Design review of a minibinder against a Lactobacillus L7A family ribosomal protein

A phenylalanine, the only aromatic residue in the site, sits at the start of a short helix on the target, an L7A family ribosomal protein from Lactobacillus. That helix also exposes a glutamate and two isoleucines, and a loop rich in lysine and arginine lies nearby.

Target sequence: MQNRQKALNLIGLSQKAGKLVSGFEIVSISVKAKKVKLIILAQDAQTDTTAKITKIGKQNNVSVITEFNSSEISQAIGKKRKVLGITDTGFGKALLQKIKEGV

The starting design was an 88-residue helical minibinder: SYSEEEFDALLYDVIVIAKQDAEALERRSSKMRMFARLFRRLQEAEEDEDEGEEGGEEAERYLRELAQLVYANQDEFYNFLASYAASQ

Folding the sequences together gives this model.
Amino acid sequence: MQNRQKALNLIGLSQKAGKLVSGFEIVSISVKAKKVKLIILAQDAQTDTTAKITKIGKQNNVSVITEFNSSEISQAIGKKRKVLGITDTGFGKALLQKIKEGV
Amino acid sequence: SYSEEEFDALLYDVIVIAKQDAEALERRSSKMRMFARLFRRLQEAEEDEDEGEEGGEEAERYLRELAQLVYANQDEFYNFLASYAASQ
């Protein structure tokens, strides 16, 4: 129930607050529009998806985290997705802090 | 003409409205209604993307269609955004 579940709860809250975009194409355009503060990439995303998202994050100076699998993400946001983007600085910082503390 | 950065921001802002208030687009014009329809198709295609590569290719095509629609009608979409913001 520890920091891992608290981090997943933060992802769920960002979704409910309208501060999360999801899906490879939507996240990609949102990053290019400079609206994404943190990218979440499922551990079990396909190699091609992982390479493309890592490149997009690097090119746009947006951090990519890979701490959660798609099953955990799906439960947190109620949708089957492997790529997410947090669009709020506060939620992004809070999530990074939880990961830094250990998940 | 608009810069690439300004265009990306325009597209993003319309996507946000399509996600949260598709009826505002549908009421506005036939072009805005088309945007809302294409966006729904994109969302559906992205639900399927990791069950097969065909879903990812379809999603990419829908995003290109959305981008082309906005690009060809930039002034109309900017006017819509201004109207929408004033109504909030």
């Amino acid at each position: 129930m520890q920091n891992r579940q608290k981090a997943l709860n933060l992802i769920g809250l960002s979704q409910k607050a309208g501060k999360l975009v999801s899906g490879f194409e939507i996240v990609s355009i949102s990053v290019k529009a400079k609206k994404v503060k943190l990218i979440i990439l499922a551990q079990d995303a396909q190699t091609d998806t992982t390479a493309k998202i890592t490149k997009i994050g690097k090119q746009n100076n947006v951090s990519v985290i890979t701490e959660f699998n798609s099953s955990e993400i799906s439960q947190a946001i109620g949708k089957k997705r492997k790529v997410l983007g947090i669009t709020d600085t506060g939620f992004g910082k809070a999530l990074l802090q939880k990961i830094k503390e250990g998940v | 003409s608009y810069s690439e950065e300004e265009f990306d921001a325009l597209l993003y802002d319309v996507i946000v409205i399509a996600k949260q208030d598709a009826e505002a687009l549908e009421r506005r014009s036939s072009k805005m209604r088309m945007f809302a329809r294409l966006f729904r198709r994109l969302q559906e295609a992205e639900e399927d993307e990791d069950e097969g590569e065909e879903g990812g290719e379809e999603a990419e095509r829908y995003l290109r269609e959305l981008a082309q629609l906005v690009y060809a009608n930039q002034d109309e979409f900017y006017n819509f955004l201004a109207s929408y913001a004033a109504s909030q």

All structures here were modeled, and every statement about binding is a prediction drawn from them, not a measurement.

At the start, binder helix 1 lay along target I29 to K35. From helix 3, binder F39 and L42 covered target I26, while E46 hydrogen bonded to the backbone of target F24, E25 and I26. Each variant was built on the current lead and compared with it. Edits always name binder residues.

The Q20R variant brought no predicted gain or loss in binding. Neither glutamine nor arginine at this helix 1 position held a lasting contact with the target, and the edit was left behind.

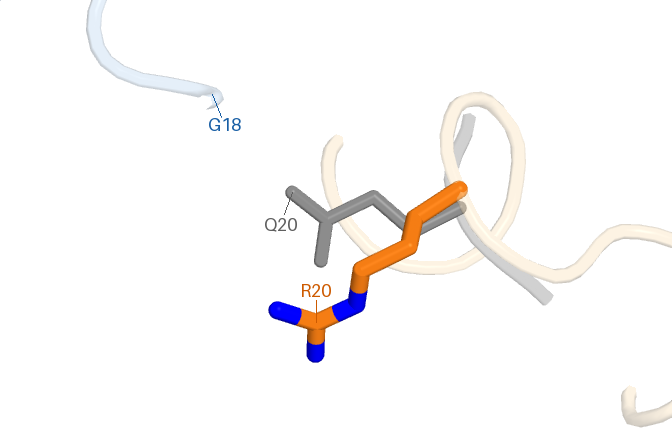
Q20R near target G18, with the old side chain gray, the new one orange and target residues blue. Throughout, dashed lines are the polar contacts of just the one model drawn; some don't hold up in repeat predictions, and the text doesn't count them.

Following A59Y, predicted binding was greatly reduced. The alanine, on helix 4, had only grazed target E25, and with tyrosine the complex could not be modeled with confidence. The ring probably needed more room than was available.

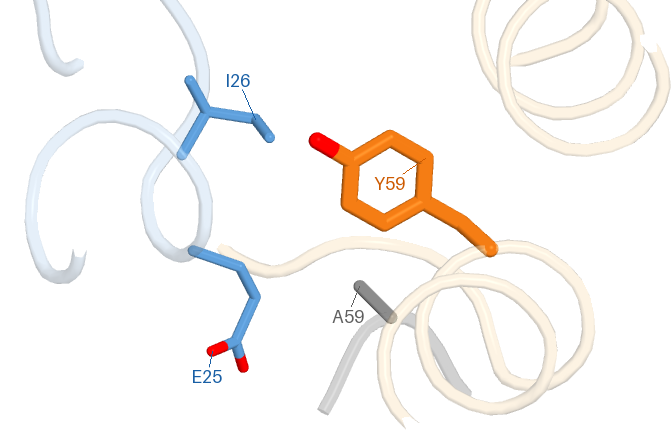
A59Y with target E25 and I26.

With Q43E in the binder, predicted affinity rose sharply. The helix 3 glutamine had hardly reached target K79 and R81, whereas glutamate formed salt bridges with both and a backbone hydrogen bond to R81. Binder E47 also settled against target K80, though D8 lost contact with target I29 and E46 with target I26. A negative charge of the same size as glutamine appeared well suited to the basic loop. This variant became the current lead.

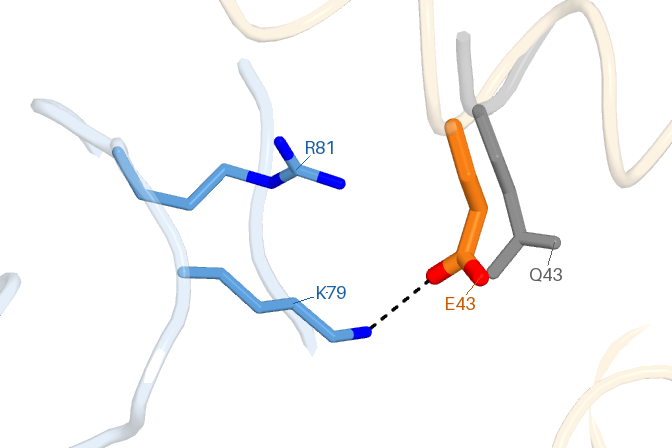
Q43E with target K79 and R81.

Modeling of K19Y showed essentially unaltered binding. The helix 1 lysine had hydrogen bonded to the backbone of target L20. Tyrosine bonded to the backbone of target S22 instead and rested on V21 and I26. The exchange seemed about even, and lysine stayed.

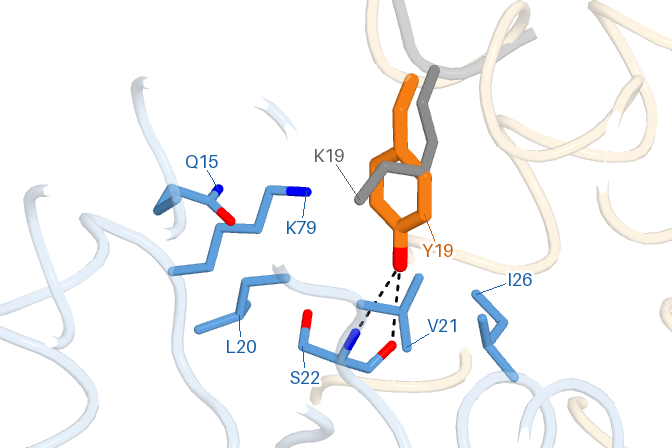
K19Y with target L20, V21, S22 and I26.

Y12L, compared with the current lead, was predicted to reduce affinity severely. The helix 1 tyrosine had spread over target S30, A33 and K35, while leucine met I29 and K35. Binder D8 also came away from target K32 and A33, and binder K19 ended up near the like charge of target K79. Losing the flat ring may have changed how the helix sat.

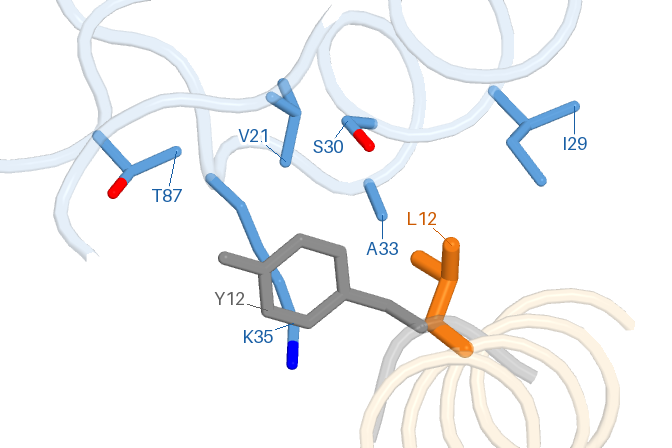
Y12L with target I29, S30, A33 and K35.

The E46R variant was dropped, with far worse predicted binding. Glutamate had bonded to the backbone of target F24, E25 and I26, and arginine gave no reliable placement of the binder. The first turn of a helix exposes backbone NH groups that need an acceptor, which an arginine side chain cannot supply.

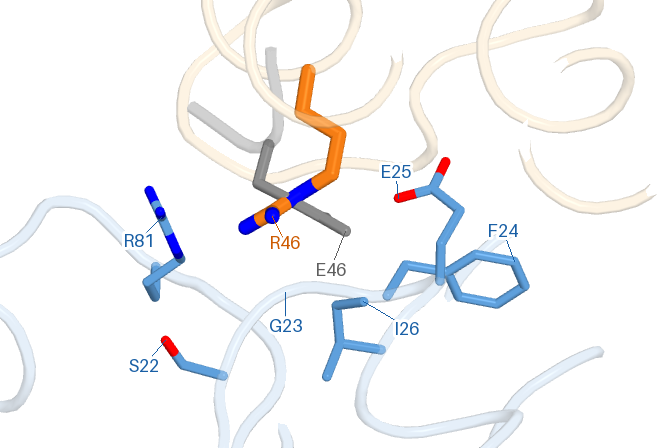
E46R with target S22 through I26 and R81.

Following D8G, computed binding was reduced. The helix 1 aspartate had rested against target K32 and A33, but glycine only brushed A33, and binder Y12 lost its contact with that residue. Both the missing side chain and glycine's weak preference for helices could have contributed.

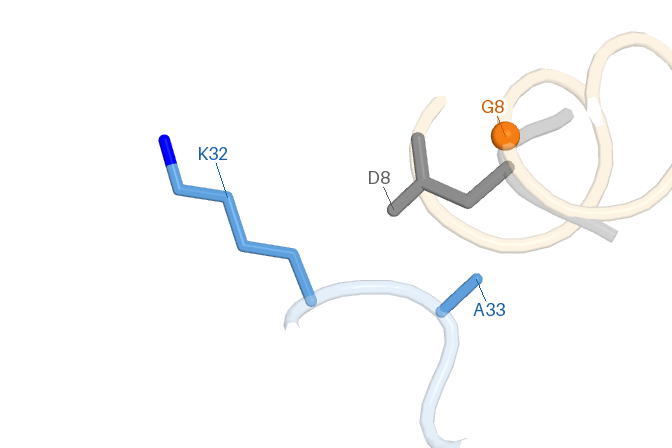
D8G with target K32 and A33.

When the binder carried E46Q, its predicted affinity rose. Glutamine kept the hydrogen bonds to the backbone of target E25 and I26, traded the one to F24 for one to S22, and lay against G23 and I26. Binder L42 gained contact with target E25. An amide can donate as well as accept hydrogen bonds, and it places no negative charge beside target E25, either of which might explain the gain. The current lead now held Q43E+E46Q.

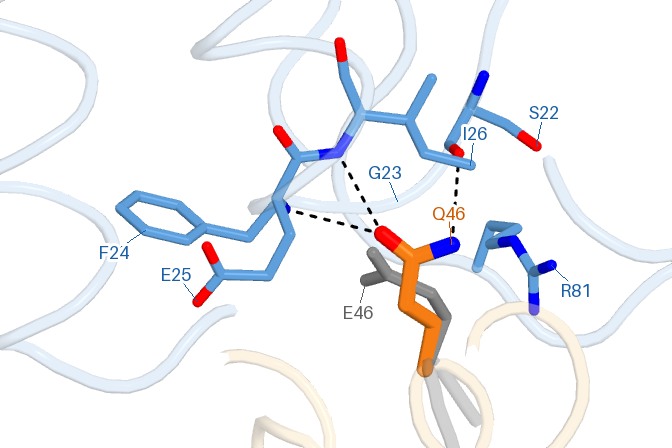
E46Q with target S22 through I26 and R81.

The model for A59V showed badly impaired binding. Valine pressed on target E25, which alanine had scarcely touched, and the binder shifted. New contacts appeared, including a salt bridge from binder D13 to target K35, but binder I15, K19 and F39 lost their holds on target I29, L20 and I26, respectively. Together with A59Y, this suggested little room beyond a methyl group.

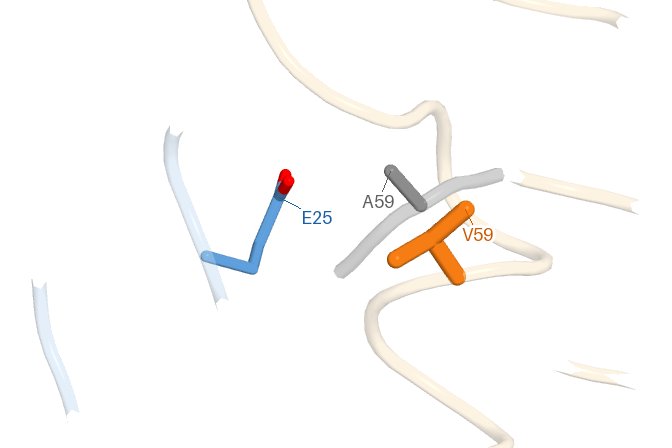
A59V with target E25.

L63A, set against the current lead, was predicted to enhance affinity. The helix 4 leucine had touched target E25 and I29, and alanine retained only E25. Binder D50 also lost contact with target A45, and binder E60 eased off target E25. These losses did not explain the gain, although relief of crowding was one possibility. The current lead became Q43E+E46Q+L63A.

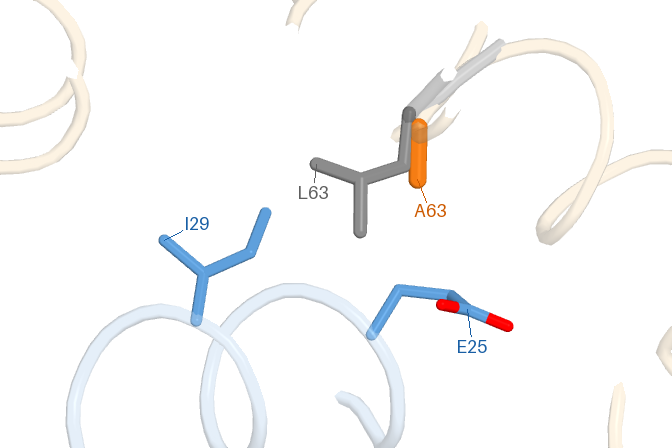
L63A with target E25 and I29.

The E43R variant was rejected, as it was predicted to bind far worse. The salt bridges with target K79 and R81 gave way to positive charge facing positive charge. The backbone bond to R81 went too, as did contacts from binder E47 to target K80 and binder E49 to target G23. With glutamate ahead of both glutamine and arginine, charge was the likely deciding factor.

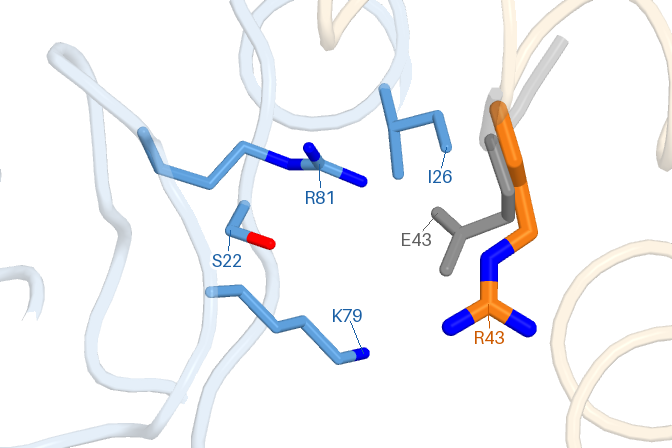
E43R with target K79 and R81.

Following Q68R, predicted binding was about the same. This helix 4 position made no sustained target contact with either side chain, and glutamine was retained.

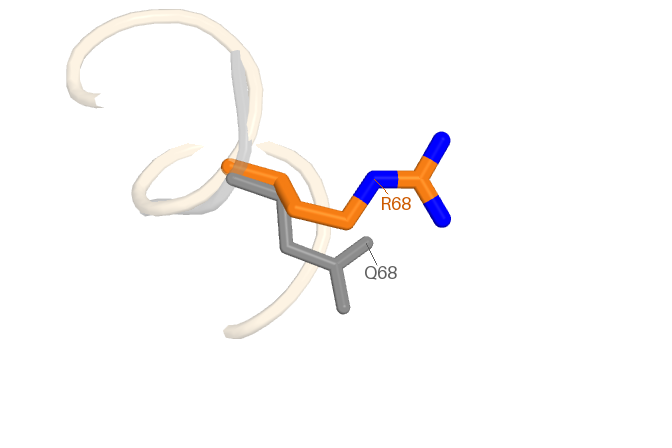
Q68R, with no target residue close enough to be drawn.

With Y12V in place, expected affinity fell. Valine still touched target S30, A33 and K35 and added I29, while binder D13 gained a salt bridge to target K35. The contacts alone did not account for the decline. Valine may have covered the patch less fully than a ring, and its branched side chain is less favorable in a helix.

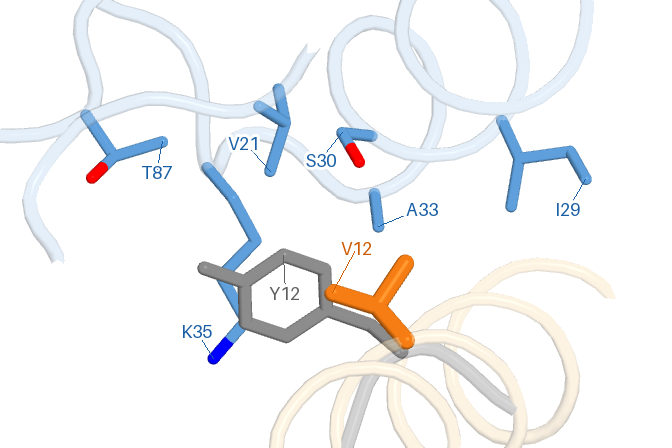
Y12V with target I29, S30, A33 and K35.

Modeling of E51D left binding essentially unchanged. Both acids formed a salt bridge with target K80 from the binder loop after helix 3, which was presumably flexible enough to accommodate the shorter one. Glutamate stayed.

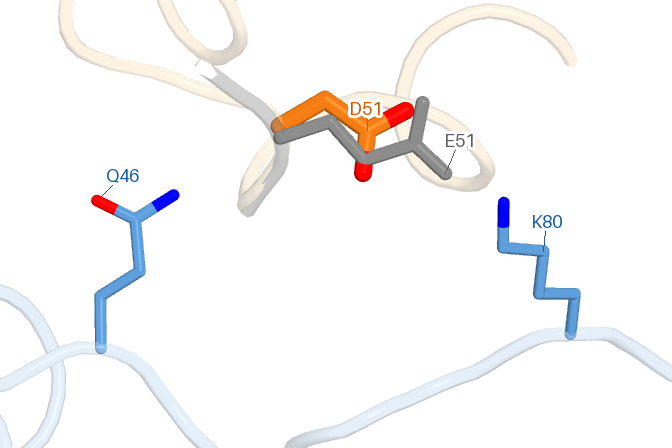
E51D with target Q46 and K80.

E60R was predicted to preserve the affinity of the current lead. The helix 4 glutamate had only skimmed target E25. Arginine lay against it but also approached the positive charge of target K52, so the effects may have canceled. The edit was not carried forward.

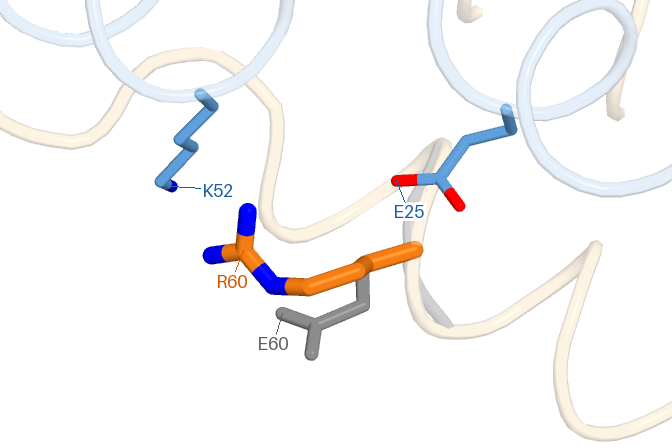
E60R with target E25 and K52.

The Q46N variant was set aside for worse predicted binding. Asparagine lost the bonds to the backbone of target S22, E25 and I26 and touched R81 instead. Binder E43 lost its backbone bond to R81, and binder E49 left target G23 and F24, although binder E53 found target Q46 and K82. The same amide, one carbon shorter, apparently could not reach the start of the target helix.

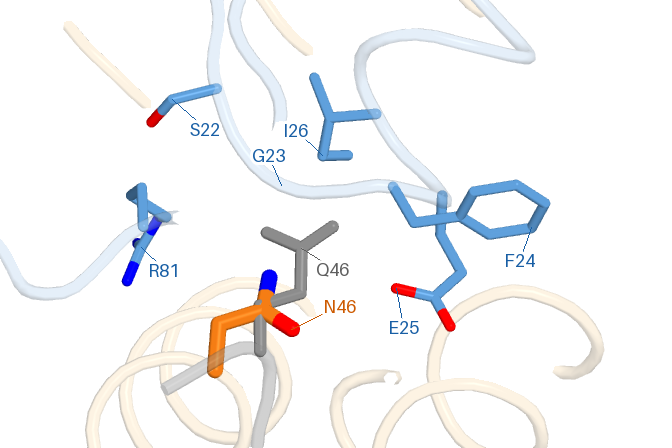
Q46N with target S22 through I26 and R81.

Following Y12F, computed binding was practically unaltered. Phenylalanine covered target S30, A33 and K35 just as tyrosine had. Given the losses with leucine and valine, the ring seemed to matter and the hydroxyl did not. Tyrosine remained.

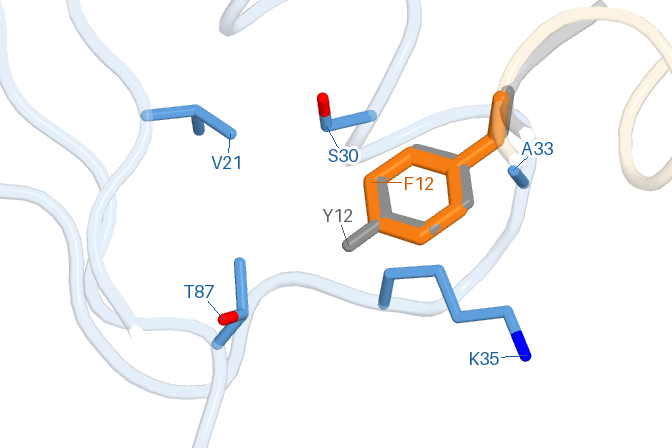
Y12F with target S30, A33 and K35.

When the binder carried S83A, its predicted affinity held steady. Neither residue, late in helix 4, engaged the target consistently, and serine was kept.

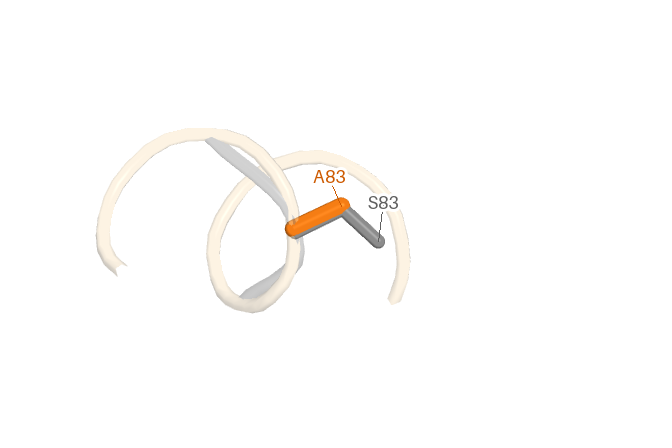
S83A, with no target residue close enough to be drawn.

The model for Q46R showed impaired binding. Arginine made a salt bridge with target E25 and a backbone hydrogen bond to R81, but gave up glutamine's bonds to the backbone of target S22, E25 and I26. Binder E47 and E49 also lost their contacts with target K80, G23 and F24. Unlike in the earlier lead, arginine could be placed here, yet its salt bridge did not appear to repay those losses.

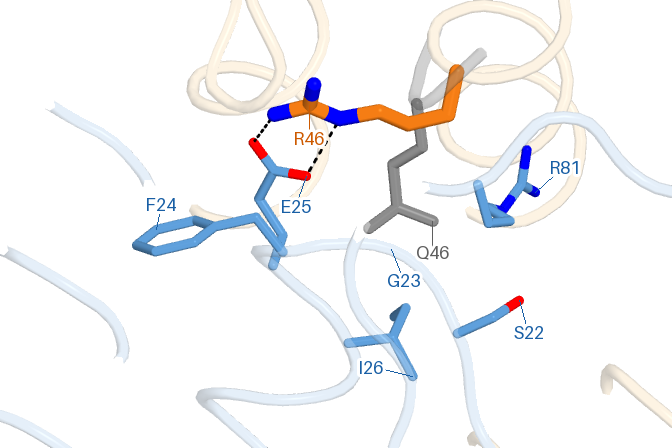
Q46R with target S22 through I26 and R81.

The best design overall carried Q43E+E46Q+L63A. It was predicted to bind far better than the starting design, and its interface was modeled with confidence.

Final sequence: SYSEEEFDALLYDVIVIAKQDAEALERRSSKMRMFARLFRRLEEAQEDEDEGEEGGEEAERYARELAQLVYANQDEFYNFLASYAASQ

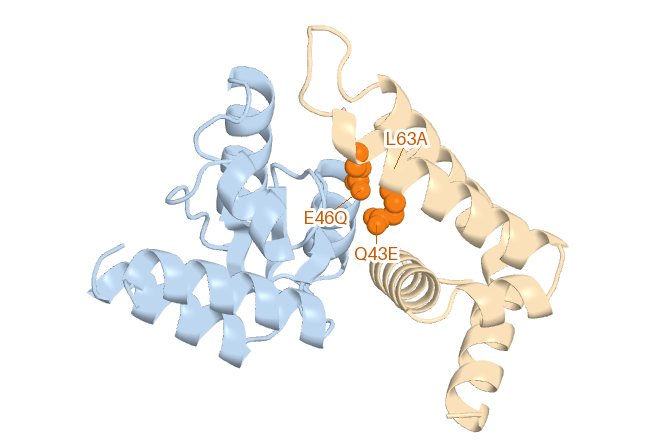
The final complex, with the target pale blue, the binder pale orange and side chains that differ from the start as orange spheres.

For this target, the predictions favored an acid at binder position 43, facing target K79 and R81, and a glutamine at position 46, long enough to hydrogen bond with the backbone of target S22, E25 and I26. They favored an aromatic ring at position 12, over target S30, A33 and K35, aspartate over glycine at position 8, beside target K32, and alanine at positions 59 and 63, next to target E25. Either acid served at position 51, opposite target K80. In the final model, binder L11 and I15 covered target I29, F39 and L42 covered target I26, and E49 and D50 held target F24 and K82, respectively, though none of these positions was varied. The edits tried at 19, 20, 60, 68 and 83 made little difference. The predictions disfavored arginine at 43 or 46, a shorter amide at 46, leucine or valine at 12, and added bulk at 59.